# Mutating a nanobody against ribosomal protein bS18

The target was small ribosomal subunit protein bS18 from Actinomycetes.

Target sequence: MAPNPKGARKGVRTPRRKTNPLTARGITEVDWKDVTLLRTFISDRGKIRARRVTGLTGQQQRRVAVAIRNAREMALLPYPNSGRG

Starting nanobody, numbered sequentially along the chain: QVQLVESGGGLVQAGGSLRLSCAASGFTISKGAAHWYRQAPGKEREWVAAISSDGGRTHYADSVKGRFTISRDNAKNTVYLQMNSLKPEDTAVYYCNVTRWPTPRDRPQYWGQGTQVTVSS

Modelled complex:
């Protein structure tokens, strides 16, 4: 397997977040139907973004992950795109 | 051509029951999740219920929990909404929506034409 070495230097495509977006917006409950919000926590490949990128607390990250799982099961958000749809 | 056709709406007294059907043609609903929405005159369309592709998971709006049941029969390519203990505020056009497996850039979905439900006191 040949990892893409220049891809490892992609610059700032995924900058670390400095602000907790749920707290900044006063969001205390994460709604699995809120596709617009939840999509911001998913990468271009459909993977849930790492907590270092999302800026969420551990508890918030877990709640978002559960909401995304529910949304995926209801066909509102994609599963990871690893060559399969 | 993909089509969704709702049926089963009508006029019913408060406390009564109706069963809505949403028959799909042109694709197999087992490859998609289904949702029911409703829209009363002068209001925005609201989500009512959802069921996963295999029927193993369901979700309901708080306003209908315990009264409505979403189900599916994949062999008949049909989704149902059993509505019990109907109230006048349930009066609306009910729409069936089937959403197929999305990608990060595309979420193919299909809507029915709607079926009217009117609940009189």
């Amino acid at each position: 397997m040949a990892p893409n070495p220049k891809g490892a230097r992609k610059g700032v495509r995924t900058p670390r977040r400095k602000t907790n977006p749920l707290t900044a917006r006063g969001i205390t409950e994460v709604d699995w139907k809120d596709v617009t919000l939840l999509r911001t926590f998913i990468s271009d490949r459909g993977k849930i973004r790492a907590r270092r990128v999302t800026g969420l607390t551990g508890q918030q990250q877990r709640r978002v992950a559960v909401a995304i799982r529910n949304a995926r099961e209801m066909a509102l958000l994609p599963y990871p795109n690893s060559g399969r749809g | 051509q993909v089509q969704l056709v709702e049926s089963g709406g009508g006029l019913v007294q408060a406390g009564g029951s109706l069963r809505l059907s949403c028959a799909a043609s042109g694709f197999t609903i087992s490859k998609g999740a289904a949702h029911w929405y409703r829209q009363a005159p002068g209001k925005e369309r609201e989500w009512v219920a959802a069921i996963s592709s295999d029927g193993g998971r369901t979700h309901y709006a708080d306003s209908v929990k315990g009264r409505f049941t979403i189900s599916r029969d994949n062999a008949k390519n049909t989704v149902y909404l059993q509505m019990n203990s109907l109230k006048p505020e349930d009066t609306a056009v009910y729409y069936c929506n089937v959403t197929r497996w999305p990608t990060p850039r595309d979420r193919p979905q299909y809507w029915g034409q709607g079926t009217q439900v009117t609940v009189s006191s």

All structures and binding outcomes here were computational predictions, and none was measured.

## 1. T99L/P104Y

The CDR3 mutations T99L/P104Y were expected to enhance affinity, and the variant became the current lead. Binder T99 had touched target A75, whereas leucine also reached L76, plausibly a better match for this nonpolar patch. At binder position 104, tyrosine kept proline's contact with target D44 but gave up R45 and P78. Neither mutation could be credited alone.

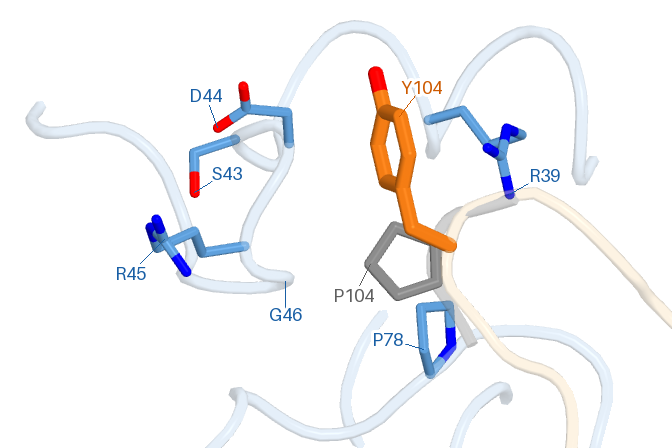
P104Y, with the old side chain in gray, the new one in orange and target residues, including D44, R45 and P78, in blue. In every panel, a dashed line is a polar contact in that particular model; the discussion ignores those that don't recur across predictions.

## 2. R100E/R105Y

Adding R100E/R105Y in CDR3 gave a variant that ranked higher, and both mutations were carried forward. Binder position 100 only grazed target A75 before and after. Binder R105 had lacked a steady partner, and tyrosine merely brushed target D44, while neighboring Y104 gained a contact with target I42. Removing two arginines and adding a carboxylate may have eased repulsion from this arginine-rich target.

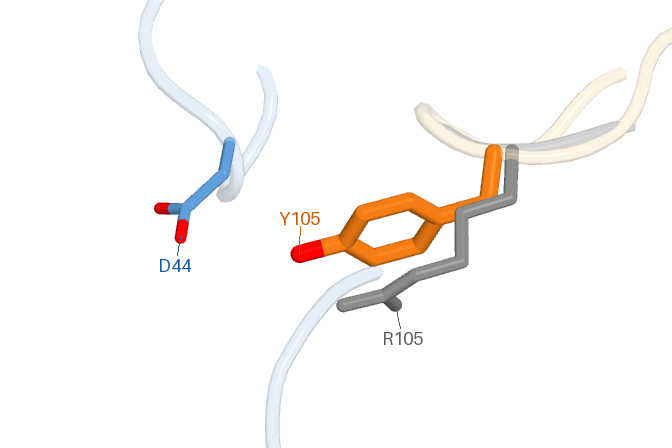
R105Y beside target D44.

## 3. A50M/P102F

The predicted effect of A50M/P102F was strongly negative. In the current lead, A50 of CDR2 rested against target M74, and P102 of CDR3 against target A75, L77 and P78. The variant could not be placed reliably, so its contacts were unknown. Either larger side chain might have crowded the interface, and losing proline might also have loosened the loop.

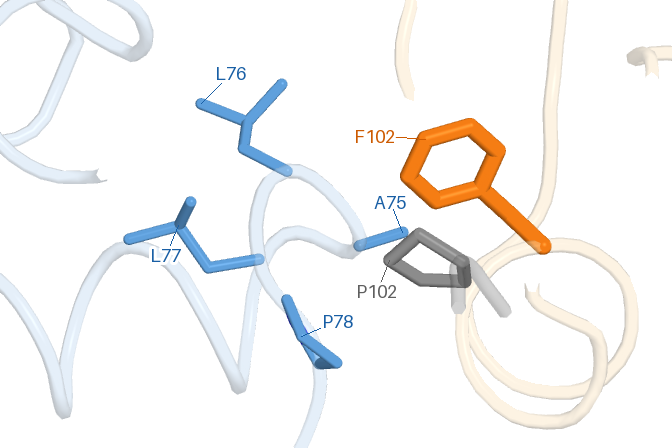
P102F with target A75, L76, L77 and P78.

## 4. A33S/L99Y

A33S/L99Y ranked far below the current lead, and no dependable binding geometry emerged. Binder A33, in CDR1, had lain against target M74 and A75, and binder L99 against target A75 and L76. Serine brought a hydroxyl to this nonpolar stretch and tyrosine a bulky ring, either of which could have spoiled the fit.

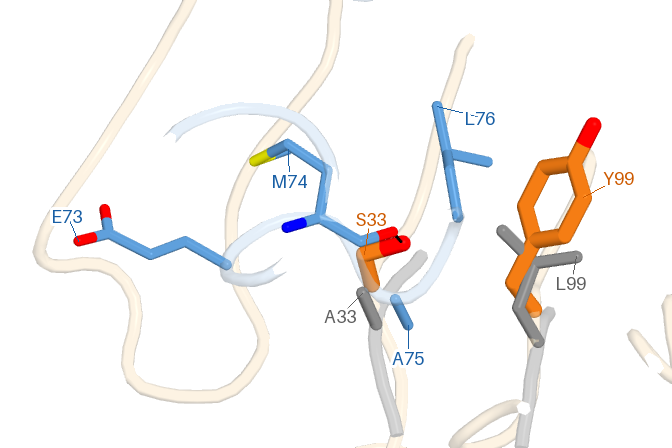
A33S/L99Y with target E73, M74, A75 and L76.

## 5. H35F/H59L

H35F/H59L was expected to reduce affinity sharply. Binder H35, in CDR1, had touched target W32 and L76 and hydrogen-bonded to the backbone of M74. Binder H59, in CDR2, had met target W32, N70 and M74. The variant's placement was uncertain. Phenylalanine's inability to make the histidine's hydrogen bond offered one explanation, although leucine may also have fitted poorly.

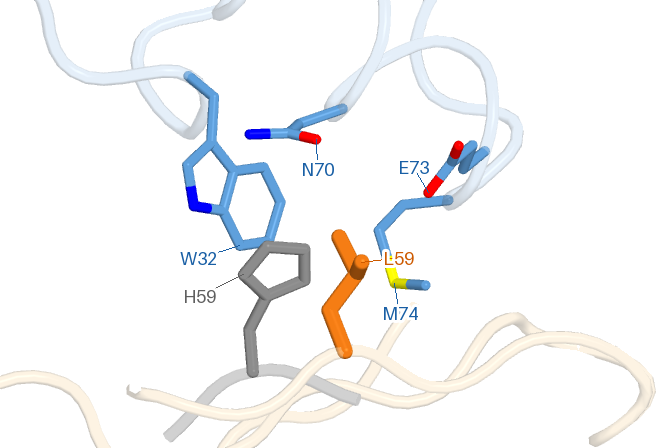
H59L among target W32, N70, E73 and M74.

## 6. R57V/L99R

With R57V/L99R the ranking was essentially unchanged, and the current lead was retained. Binder R57, in CDR2, had formed a salt bridge with target E73 and a hydrogen bond with N70, while lying near the like charge of R69. Valine exchanged these for packing against target E73 and M74.

Arginine at binder position 99 still contacted target A75 and L76, presumably through its aliphatic stem, and binder W101 gained hydrogen bonds to the backbone of target R72 and E73. Some packing was lost elsewhere, so gains and losses may have canceled.

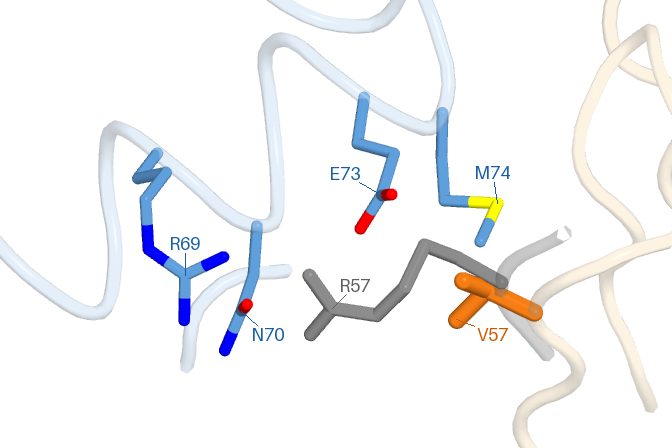
R57V with target R69, N70, E73 and M74.

## 7. I51P/Y104L

I51P/Y104L was far inferior by the score. Leucine at binder position 104 kept the main-chain hydrogen bond to target R39 and the contact with D44, but traded I42 and S43 for P78. Binder position 51 remained marginal to the interface, yet proline may have distorted its CDR2 strand, since binder A33 and A50 both lost target M74. New polar contacts, including a salt bridge from binder D106 to target R39, apparently did not compensate.

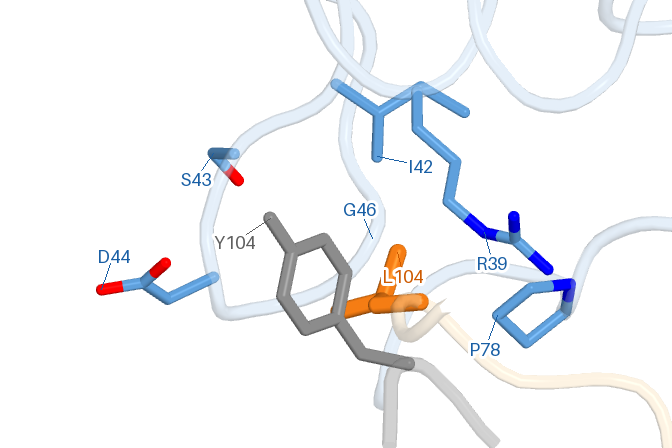
Y104L with target residues including R39, I42, S43, D44 and P78.

## 8. T58L/Y105L

For T58L/Y105L, the predicted effect was large and negative. Binder position 58, in CDR2, lost its faint contact with target M74. Binder L105 engaged target R39, I42 and P78, where tyrosine had only skimmed D44, but binder Y104 lost its hold on target R39 and I42. The new leucine may have made its contacts at the expense of more useful ones next door.

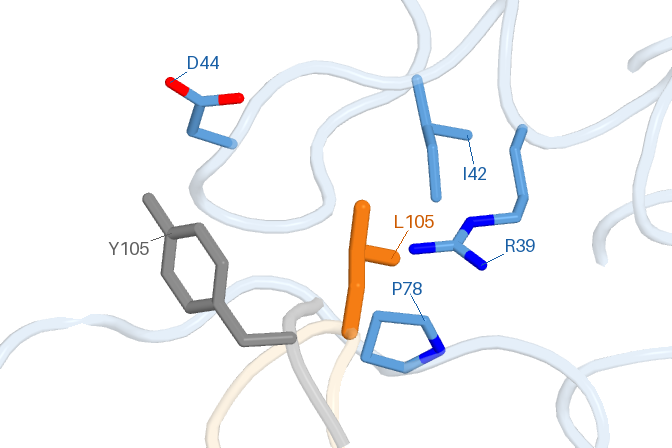
Y105L with target R39, I42, D44 and P78.

## 9. A50L/R57F

The A50L/R57F variant ranked much lower and yielded no trustworthy model of the complex. Phenylalanine could not reproduce the polar bonds from binder R57 to target N70 and E73. Valine had been tolerated there in variant 6, however, so the likelier causes were the ring's bulk or crowding of target M74 by leucine at binder position 50.

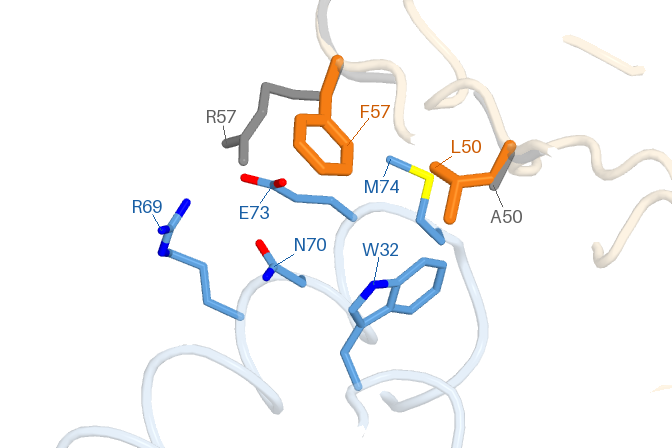
A50L/R57F laid onto the current lead's pose, with target W32, R69, N70, E73 and M74.

## 10. Y104G/R107F

A large reduction in affinity was predicted for Y104G/R107F. Glycine retained none of binder Y104's contacts with target R39, I42, S43 and D44, and probably made CDR3 more flexible. Phenylalanine at binder position 107 spread across target A75, L76 and L77, where arginine had met only L76. Binder P102 meanwhile lost target A75 and L77, suggesting that the ring largely took over surface already in use.

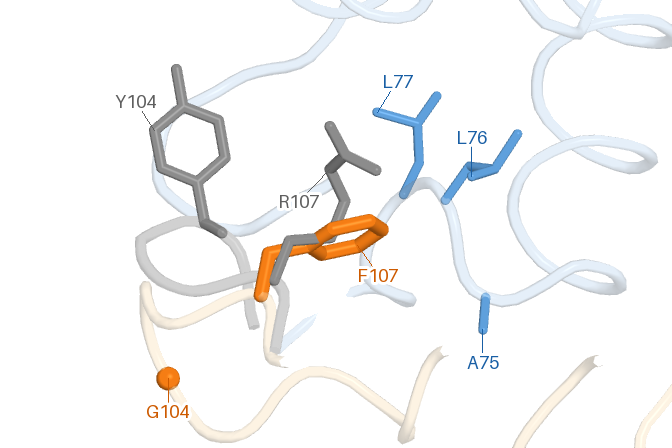
Y104G/R107F with target A75, L76 and L77, the old binder laid onto the new pose.

## 11. S52N/R107L

S52N/R107L ranked lower than the current lead. Binder S52, in CDR2, had sat at the fringe of target E73 and M74, and asparagine made fuller contact with M74. Leucine at binder position 107 touched target L76, as arginine had. The cost may have been indirect, because binder W101 lost target A75 and binder P102 lost target P78.

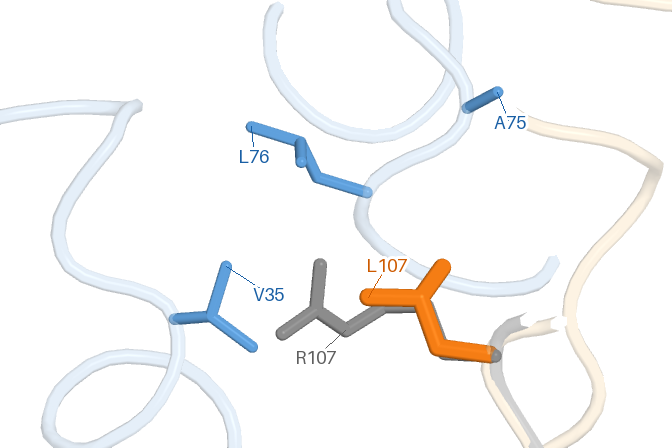
R107L with target V35, A75 and L76.

## 12. S52F/Y104A

S52F/Y104A was expected to reduce affinity greatly, and its binding mode was unresolved. Alanine was probably too short to replace binder Y104 against target I42, S43 and D44. Phenylalanine at binder position 52 also put a large ring where serine had just reached target E73 and M74. The two effects could not be separated.

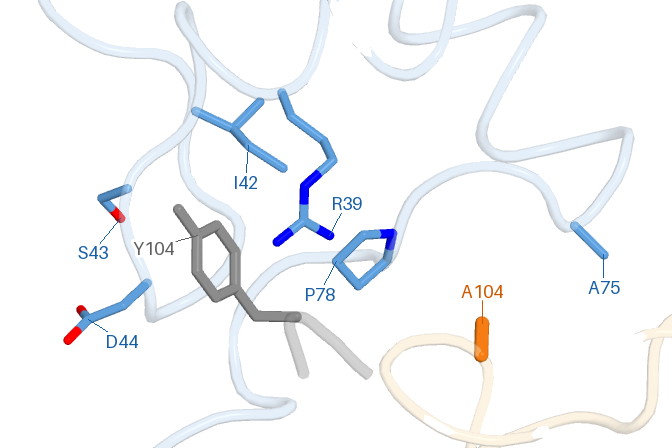
Y104A laid onto the current lead's pose, with target residues including R39, I42, S43 and D44.

## 13. S52L/R107N

By the score, S52L/R107N was inferior. Binder L52 settled against target M74, while binder N107 let go of target L76. The nanobody shifted: its H35 and framework W47 gained target A75 and L76, respectively, but its A33 and A50 lost target M74, and its D62 approached the like charge of target D31. Extra bulk at position 52 may have pushed the binder out of its earlier fit.

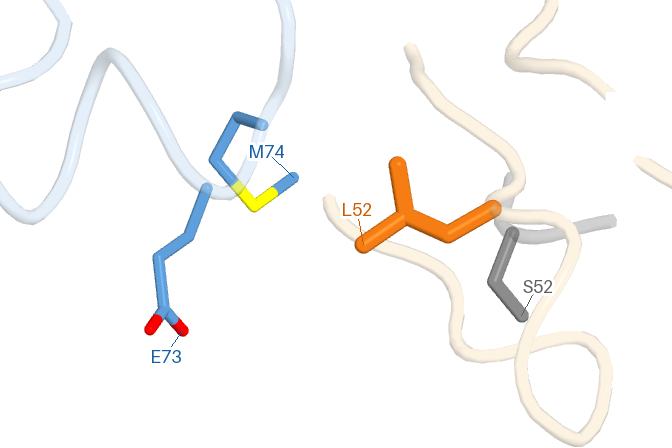
S52L with target E73 and M74, the old binder laid onto the new pose.

## 14. A50V/Y105H

A50V/Y105H had a strongly negative predicted effect, leaving no reliable arrangement of the two proteins. Binder Y105 had made only glancing contact with target D44, whereas binder A50 had sat directly against target M74. Methionine, leucine and valine at position 50 had now all accompanied the same result, which suggested a tight space, though none was tested alone.

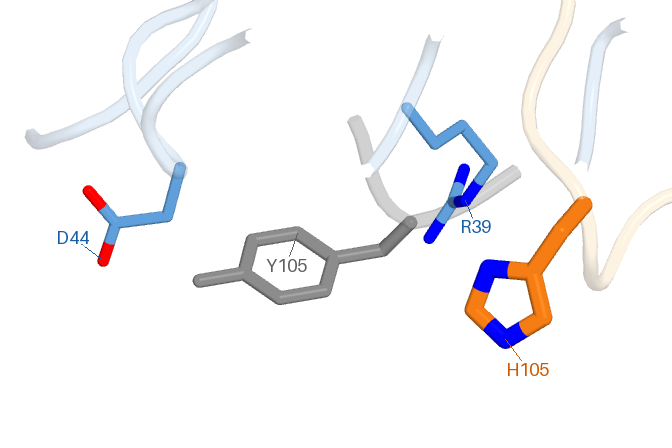
Y105H laid onto the current lead's pose, with target R39 and D44.

## 15. R57S/H59E

The CDR2 pair R57S/H59E was expected to reduce affinity. Serine hydrogen-bonded to target E73 but lacked arginine's salt bridge and its bond to N70. Glutamate kept histidine's contacts with target W32 and M74 but lost N70. Removing a positive charge and adding a negative one near target E73 may have been unfavorable.

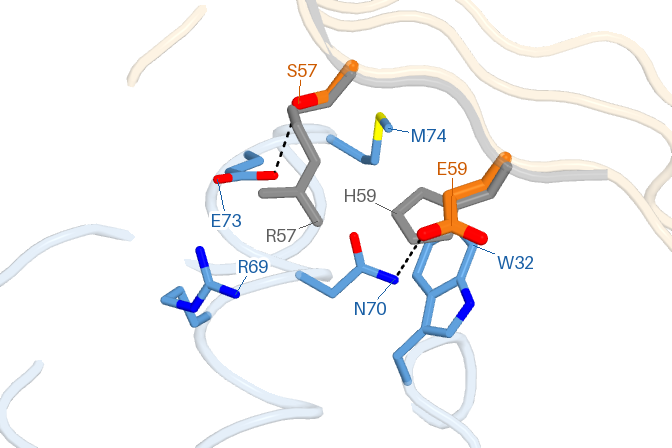
R57S/H59E with target W32, R69, N70, E73 and M74.

## 16. S52I/L99M

S52I/L99M ranked below the current lead. Binder M99 kept target A75 but lost L76, and binder I52 pressed against target M74, which serine had scarcely reached. The nanobody moved much as in variant 13, with its A33 and A50 leaving target M74 and its H35 leaving target W32. This recurrence with a different second mutation pointed to bulk at position 52 as the probable cause of the shift.

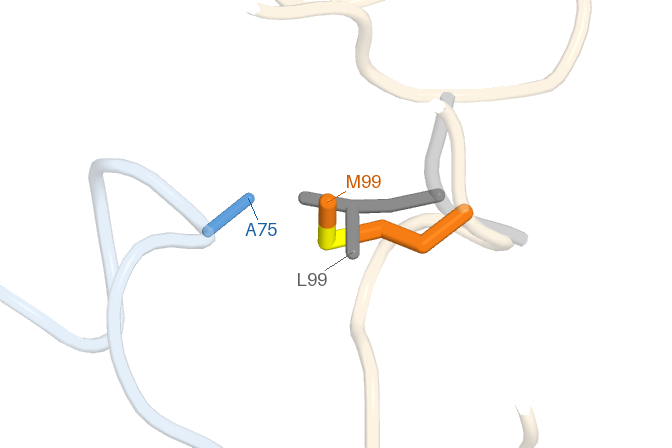
L99M with target A75, the old binder laid onto the new pose.

## 17. D106L/P108L

D106L/P108L was superior by the score and became the current lead. Neither CDR3 position had a steady target contact before or after, so direct packing did not explain the result. Binder W101, however, gained a hydrogen bond to the backbone of target A75 and contacts with L77 and P78. Binder R57 lost its bond to target N70, and binder L99 and P102 lost target L76 and A75, respectively. Replacing a charge and a rigid proline may have let the loop settle more favorably.

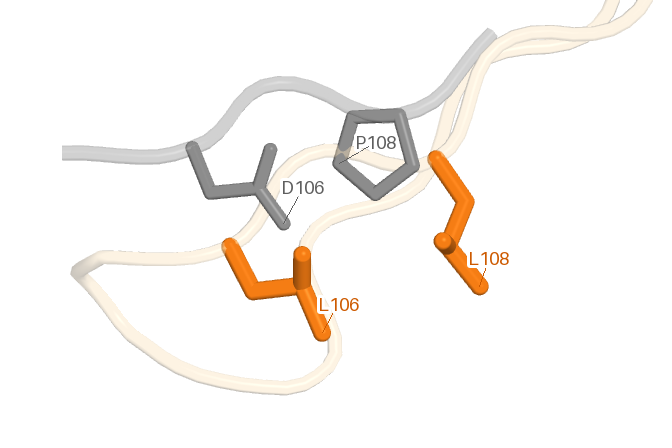
D106L/P108L, the old binder laid onto the new pose, with no target residue near enough to be drawn.

## The resulting nanobody and the target's preferences

Variant 17 was the best overall. It carried T99L/R100E/P104Y/R105Y/D106L/P108L, ranked far above the starting nanobody and had a confidently predicted interface.

Final sequence: QVQLVESGGGLVQAGGSLRLSCAASGFTISKGAAHWYRQAPGKEREWVAAISSDGGRTHYADSVKGRFTISRDNAKNTVYLQMNSLKPEDTAVYYCNVLEWPTYYLRLQYWGQGTQVTVSS

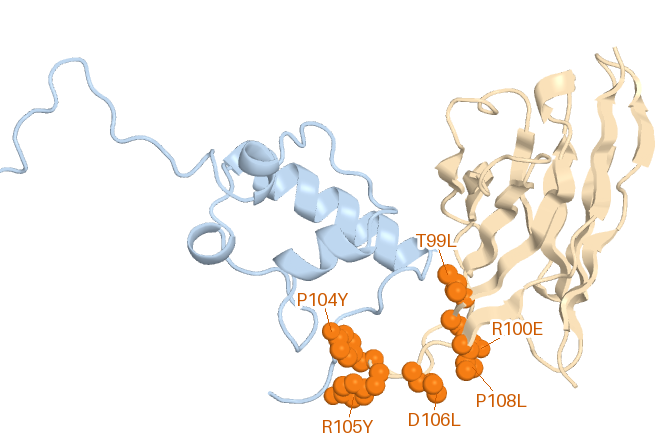
The final complex, with the target in pale blue, the binder in pale orange and side chains that differ from the start as orange spheres.

The predictions favored a close fit around target M74, with small residues at binder positions 33, 50 and 52. Binder H35 supplied a hydrogen bond to the M74 backbone and joined binder W47 and H59 against target W32. Binder R57 paired with target E73, although valine was tolerated there alongside L99R.

In CDR3, the favored design placed leucine at position 99 against target A75 and used aromatic side chains capable of hydrogen bonding. Binder W101 covered target A75, L77 and P78. Binder Y104 bonded to the backbone of target D44 and G46 and lay against R45 and P78 through N81, while binder Y105 bonded to target N81. Glutamate at binder position 100 and leucines at 106 and 108 accompanied gains with little or no direct contact.

Because mutations always came in pairs, preferences at single positions remained inferences. The predictions argued most consistently against enlarging binder A50 or S52, shrinking Y104, or replacing H59 or R107.